Replacements in a nanobody against an Oscillospiraceae methyltransferase

Target, a methyltransferase from Oscillospiraceae or possibly one domain of it: MHEESRDKIFVELFFPAGEKIYEARLPLDLRIHEITLLLSKLMEEIVPGSYKARGPAVLCDRKSGSIFSGVKTPRELGWKNGIQLLLL

Starting nanobody, numbered sequentially along the chain: QVQLVESGGGSVQAGGSLRLSCAASGSISDDYTMAWFRQAPGKGREGVAVIGILILYNDAVKGRFTISQDNAKNTLYLQMNSLKPEDTAMYYCAASKGGSPLELFLNADGVDYWGQGTQVTVSS

This is the structural model for those sequences.
Amino acid sequence: MHEESRDKIFVELFFPAGEKIYEARLPLDLRIHEITLLLSKLMEEIVPGSYKARGPAVLCDRKSGSIFSGVKTPRELGWKNGIQLLLL
Amino acid sequence: QVQLVESGGGSVQAGGSLRLSCAASGSISDDYTMAWFRQAPGKGREGVAVIGILILYNDAVKGRFTISQDNAKNTLYLQMNSLKPEDTAMYYCAASKGGSPLELFLNADGVDYWGQGTQVTVSS
Repeated sequence: MHEESRDKIFVELFFPAGEKIYEARLPLDLRIHEITLLLSKLMEEIVPGSYKARGPAVLCDRKSGSIFSGVKTPRELGWKNGIQLLLL
Repeated sequence: QVQLVESGGGSVQAGGSLRLSCAASGSISDDYTMAWFRQAPGKGREGVAVIGILILYNDAVKGRFTISQDNAKNTLYLQMNSLKPEDTAMYYCAASKGGSPLELFLNADGVDYWGQGTQVTVSS
């Protein structure tokens, strides 16, 4: 349980290649494409080869399956603490 | 320069709770990864919890301990619930600038600043 922050948001990140859910603290004002790249690099450390030889990772709403617009920020998208994300 | 000072340690019976605090002096920025480590007698230091982009826990404490950080970013916390005798150790606050959460969690070599430690003793 985490206090609400002016510049950060806490999310649940499902990473199918690792078959695990991670807790992450993400910048509210960073664009989705930047966050996606950051997360894919971190997940590559955990599961080597998960993104190295593929095209760009994709960040989705886990509940709906919808892909987030890469040019938007979590703040603009209205993300709230505990949002469930899927990193493909 | 960063100085880290832990507090909140003590003796508690198994099943009890403690909350550790780590007050930071000097400049701490958003690009620091913060962590708790612990060291039992005769053992090496091991990562307990890390908070950076990822929040990671040692499997031995997952579900029982919670790492958190104040919005002002000068104070790191470790809420320790359902304490076991195996949790007895000296607990250290740690900070690493620019370090990966996973790399920091796995070994102490990436730590830039250490606190002095606070003792946690859990009796059965």

None of these binders has been made or assayed, so all structures and outcomes are computed predictions.

1. With lysine in place of Ile51 and isoleucine in place of Leu56, predicted affinity falls far below the starting design's. These CDR2 residues originally rest against the target's Arg25 and Tyr22, respectively, but the variant cannot be placed reliably. Lysine may bring an unwelcome positive charge near Arg25.

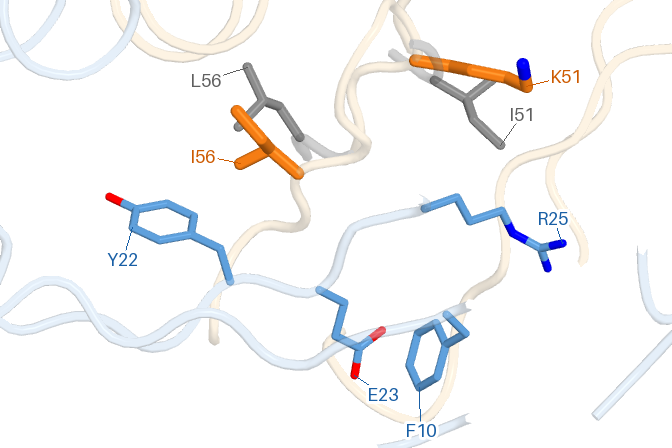
Lys51 and Ile56 near target Phe10, Tyr22, Glu23 and Arg25, with old side chains gray, new ones orange and target residues blue. The close-ups each come from a single predicted structure, whose polar contacts are dashed; some don't hold up in repeat predictions, and the text doesn't count them.

2. In the variant with glutamate in place of Asp30, tryptophan in place of Leu54 and arginine in place of Leu102, predicted recognition is far poorer. No dependable binding geometry emerges. Glutamate keeps the negative charge that CDR1 holds near target Asp7. Leu54 originally meets target Leu42 and Met43, and Leu102 in CDR3 meets Glu45 and Ile46, so added bulk or charge may disrupt this helical site.

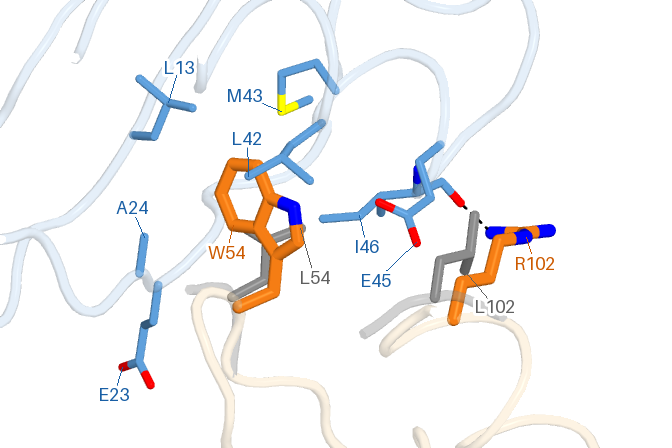
Trp54 and Arg102 with target Leu42, Met43, Glu45 and Ile46.

3. With glutamine in place of Leu54, leucine in place of Ile55 and isoleucine in place of Leu102, modelled engagement is far worse, and the binder's position is uncertain. Glutamine puts a polar group at a hydrophobic contact. Reshaping Ile55, which touches target Phe10 and Glu23 and makes a backbone hydrogen bond with the latter, could also matter.

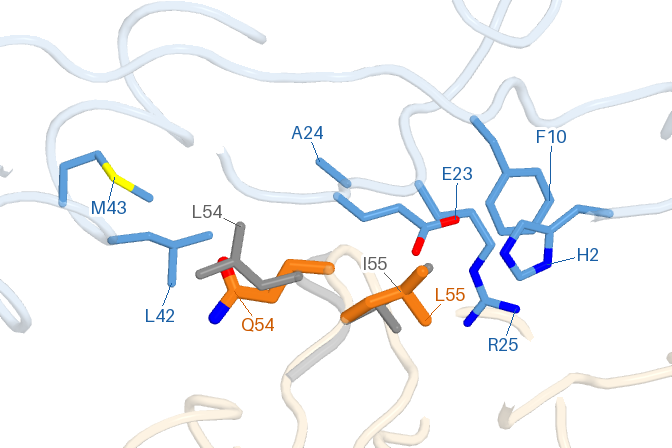
Gln54 and Leu55, laid onto the earlier pose, near target Phe10, Glu23, Leu42 and Met43.

4. The variant with valine in place of Ile53 and asparagine in place of Ile55 is predicted to associate far less readily, with no trustworthy complex. Ile53 originally contacts target Leu38 and Leu42 and hydrogen-bonds to Arg25, backbone to backbone. Valine preserves its hydrophobic character, whereas polar asparagine is plausibly a poor partner for Phe10.

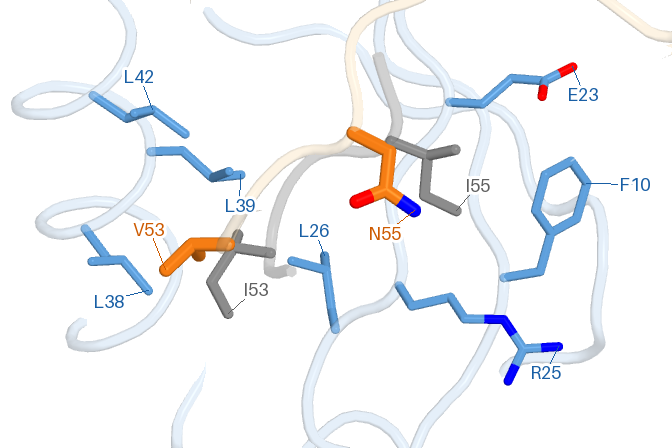
Val53 and Asn55 with target Phe10, Glu23, Arg25, Leu38 and Leu42.

5. Alanine in place of Ile51 and phenylalanine in place of Pro101 bring a large decline in predicted affinity and leave the binding mode unresolved. Alanine removes most of the side chain that meets target Arg25. Pro101 only grazes target Leu42, but its ring may shape CDR3. The starting design remains the best so far.

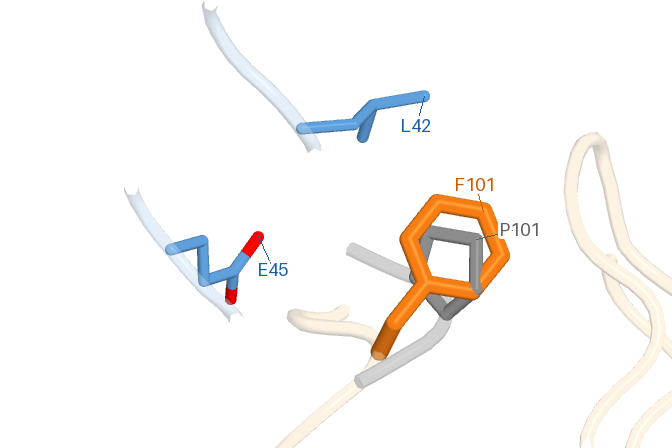
Phe101 beside target Leu42 and Glu45.

6. In the variant with valine in place of Ile53, threonine in place of Ser100 and serine in place of Glu103, predicted recognition is better. Val53 keeps isoleucine's contacts, which points to asparagine as the likelier problem in variant 4. Thr100 retains the hydrogen bond to target Glu45 and adds packing against it. Ser103 brushes Glu45, while Glu103 had no steady contact and may have been repelled. The credit cannot be divided, and all three are carried forward.

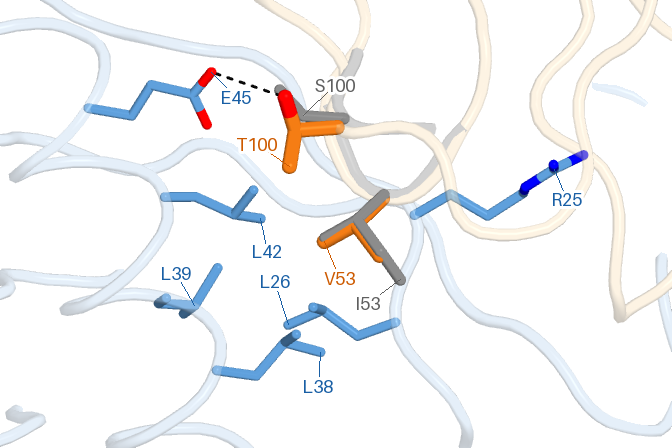
Val53 and Thr100 with target Arg25, Leu38, Leu42 and Glu45.

7. With histidine in place of Gly52 and isoleucine in place of Val53, modelled engagement is worse than for the best design so far. Both positions keep their backbone hydrogen bonds to target Arg25, Ile53 still meets Leu38 and Leu42, and the binder's Asp30 gains a salt bridge with target Lys8. These contacts do not explain the decline.

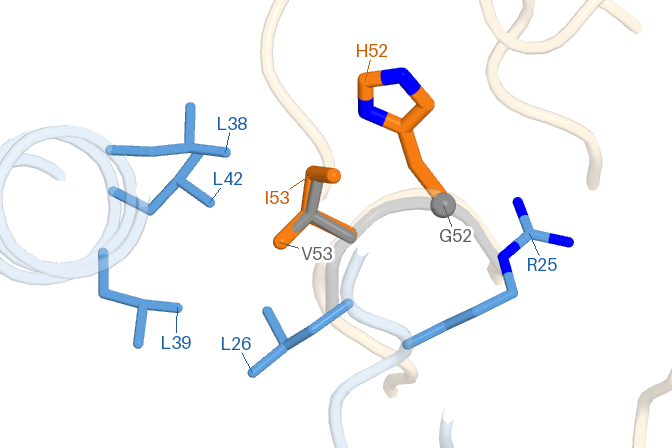
His52 and Ile53 near target Arg25, Leu38 and Leu42.

8. The variant with valine in place of Leu104 is predicted to associate more readily, and becomes the best design so far. Neither side chain steadily touches the target, yet the binder's Ile51 now reaches target Phe10 and Thr100 reaches Leu42. The smaller residue may act indirectly, by letting CDR3 settle differently.

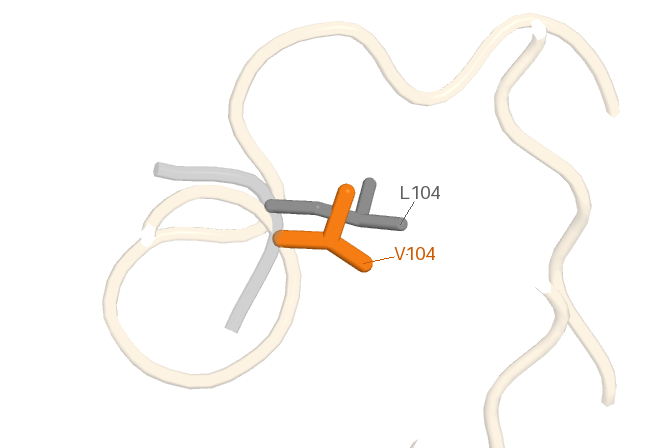
Val104, with no target residue close enough to be drawn.

9. Arginine in place of Gly52, alanine in place of Leu54 and isoleucine in place of Leu102 lower predicted affinity sharply, and no reliable arrangement is found. Gly52 lightly touches target Arg25, so arginine could add crowding and repulsion. Alanine is probably too short for Leu42 and Met43, while isoleucine alters the shape presented to Glu45 and Ile46.

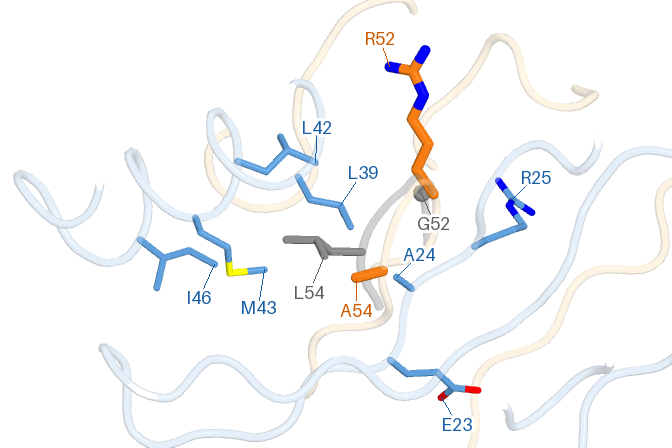
Arg52 and Ala54, laid onto the earlier pose, near target Arg25, Leu42 and Met43.

10. In the variant with serine in place of Asp30 and leucine in place of Phe105, predicted recognition is better, and both are kept. Asp30 lay against target Lys8, whereas serine lightly touches Asp7, Lys8 and Arg25. Removing a negative charge near Asp7 may help, even though the binder's Lys62 now approaches the like-charged target Lys20. Position 105 has no steady contact before or after, and its share is unknown.

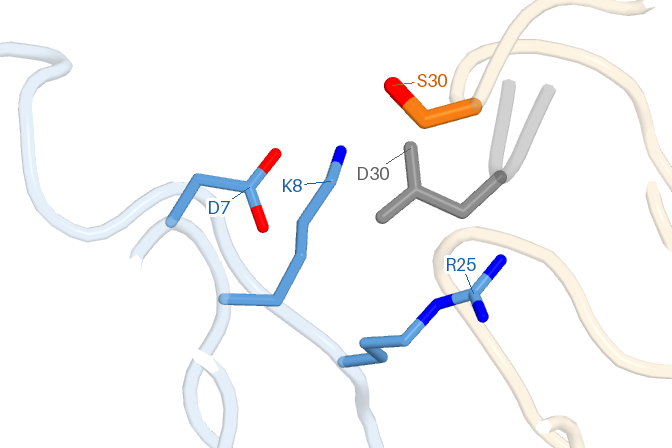
Ser30 beside target Asp7, Lys8 and Arg25.

11. With arginine in place of Leu54 and histidine in place of Ser103, modelled engagement is far worse, without a credible bound structure. Ser103 only skims target Glu45. The likelier cause is a charged side chain facing hydrophobic Leu42 and Met43, although histidine may contribute.

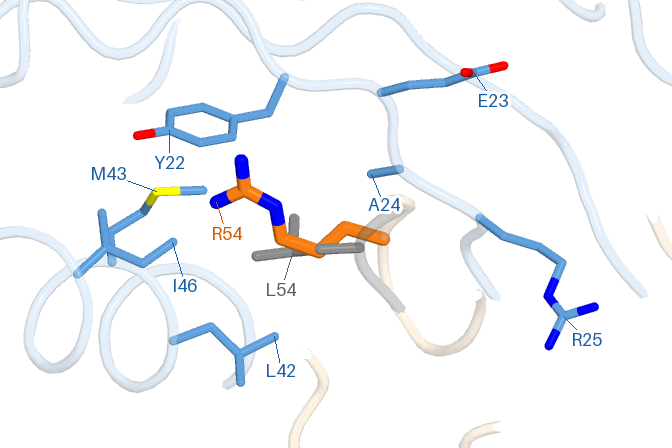
Arg54, laid onto the earlier pose, near target Leu42 and Met43.

12. The variant with tryptophan in place of Tyr32 and tyrosine in place of Leu102 is predicted to associate more readily, and becomes the best design so far. Trp32 grazes target Arg25 just as tyrosine did. Tyr102 keeps leucine's contacts with Glu45 and Ile46, and its ring may cover them more fully, but neither replacement is isolated.

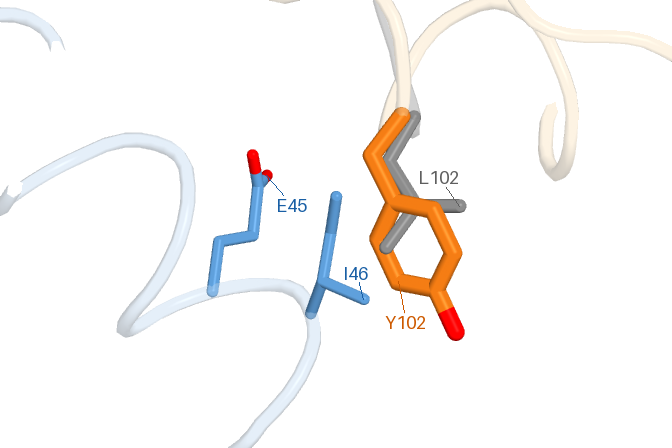
Tyr102 against target Glu45 and Ile46.

13. Glycine in place of Tyr102 causes a large decline in predicted affinity. Packing against target Glu45 disappears and Ile46 is only brushed, a loss that a new backbone hydrogen bond from the binder's Gly52 to target Arg25 does not offset. This single replacement suggests that position 102 needs a side chain to cover the helix.

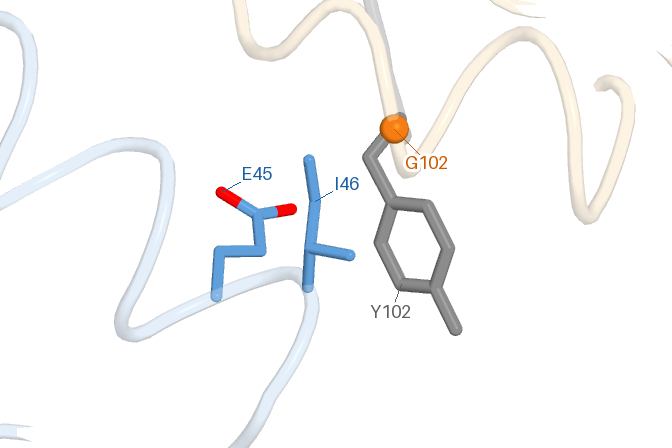
Gly102 near target Glu45 and Ile46.

14. In the variant with arginine in place of Ser103, predicted recognition is poorer. The light touch on target Glu45 becomes a backbone hydrogen bond, but no salt bridge forms despite the opposite charges. The binder's Tyr102 gains contact with Leu42 and a backbone hydrogen bond to Glu45, while Thr100 loses its hold on both and Ile55 leaves target Ala24. Arginine seems to rearrange CDR3 at a net cost.

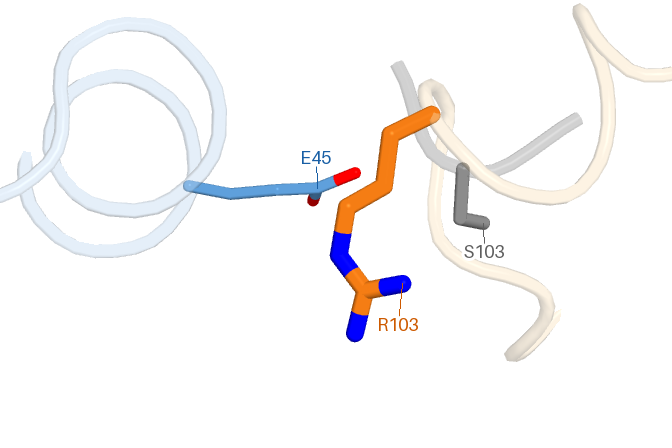
Arg103 beside target Glu45.

15. With valine in place of Ile55, modelled engagement is about as good as for the best design so far. Valine gives up contacts with target Phe10 and Ala24 but keeps the packing and backbone hydrogen bond with Glu23, which may be what matters most here. Isoleucine is retained.

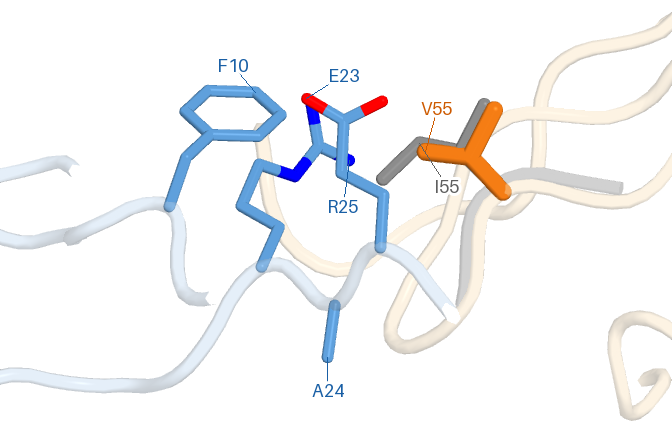
Val55 with target Phe10, Glu23, Ala24 and Arg25.

16. The variant with valine in place of Leu54 and asparagine in place of Tyr102 is predicted to associate less readily. Val54 touches target Ala24 instead of Leu42 and Met43, and the binder's Ile55 loses Ala24. Asn102 still meets Glu45 and Ile46, with a smaller, more polar surface. Gains elsewhere, including binder Leu56 against target Ile46, apparently fail to compensate.

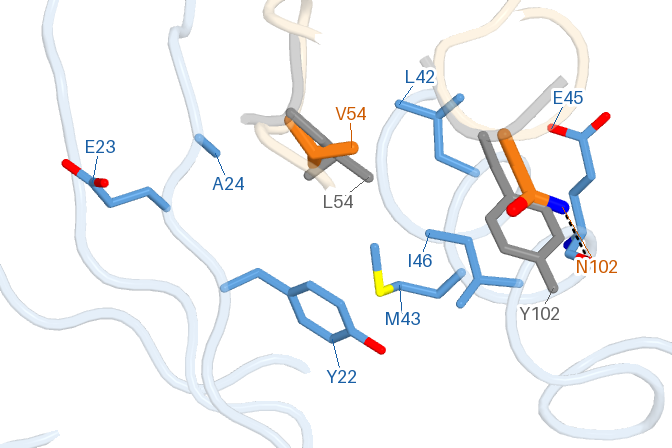
Val54 and Asn102 with target Ala24, Leu42, Met43, Glu45 and Ile46.

17. Tryptophan in place of Ser30 brings a decline in predicted affinity. In the best design so far, serine hydrogen-bonds to target Asp7 and, through the backbone, to Arg25. Tryptophan trades these bonds for packing against Arg6, Pro27, Leu30 and Leu38, and the salt bridge between binder Asp31 and target Lys8 is lost, as is binder Ile51's contact with Phe10. The added surface seems worth less than the interactions it displaces.

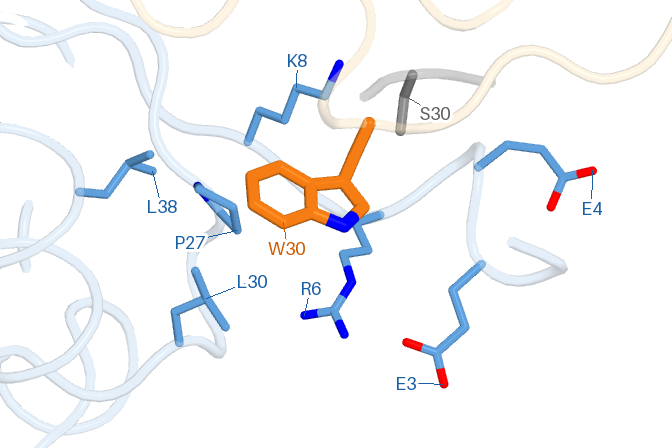
Trp30 among target Arg6, Lys8, Pro27, Leu30 and Leu38.

The best design overall is variant 12, which has a confidently modelled interface and is predicted to bind far better than the start. It carries the replacements Ser30, Trp32, Val53, Thr100, Tyr102, Ser103, Val104 and Leu105.

Final sequence: QVQLVESGGGSVQAGGSLRLSCAASGSISSDWTMAWFRQAPGKGREGVAVIGVLILYNDAVKGRFTISQDNAKNTLYLQMNSLKPEDTAMYYCAASKGGTPYSVLLNADGVDYWGQGTQVTVSS

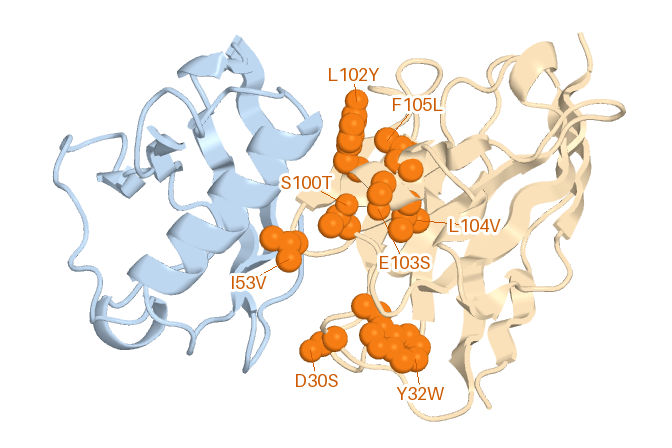
The final complex, with the target pale blue, the binder pale orange and side chains that differ from the start as orange spheres.

For this target, the predictions favor a hydrophobic CDR2 whose backbone pairs with the target's Glu23 and Arg25. On the binder, that means Ile51 against Phe10 and Arg25, valine at 53 against Leu38 and Leu42, Leu54 against Leu42 and Met43, isoleucine or valine at 55, and Leu56 against Tyr22. In CDR3 they favor threonine at 100 to hydrogen-bond with Glu45, a substantial side chain such as tyrosine at 102 to cover Glu45 and Ile46, and modest residues at 103 and 104. In CDR1 they favor a small polar residue at 30 beside target Asp7, and Asp31 paired with target Lys8.

The predictions disfavor glycine at 102, arginine at 103 and tryptophan at 30. Every variant altering Ile51, Gly52 or Leu54 also fares worse, though always alongside other replacements, so keeping those three is the cautious choice.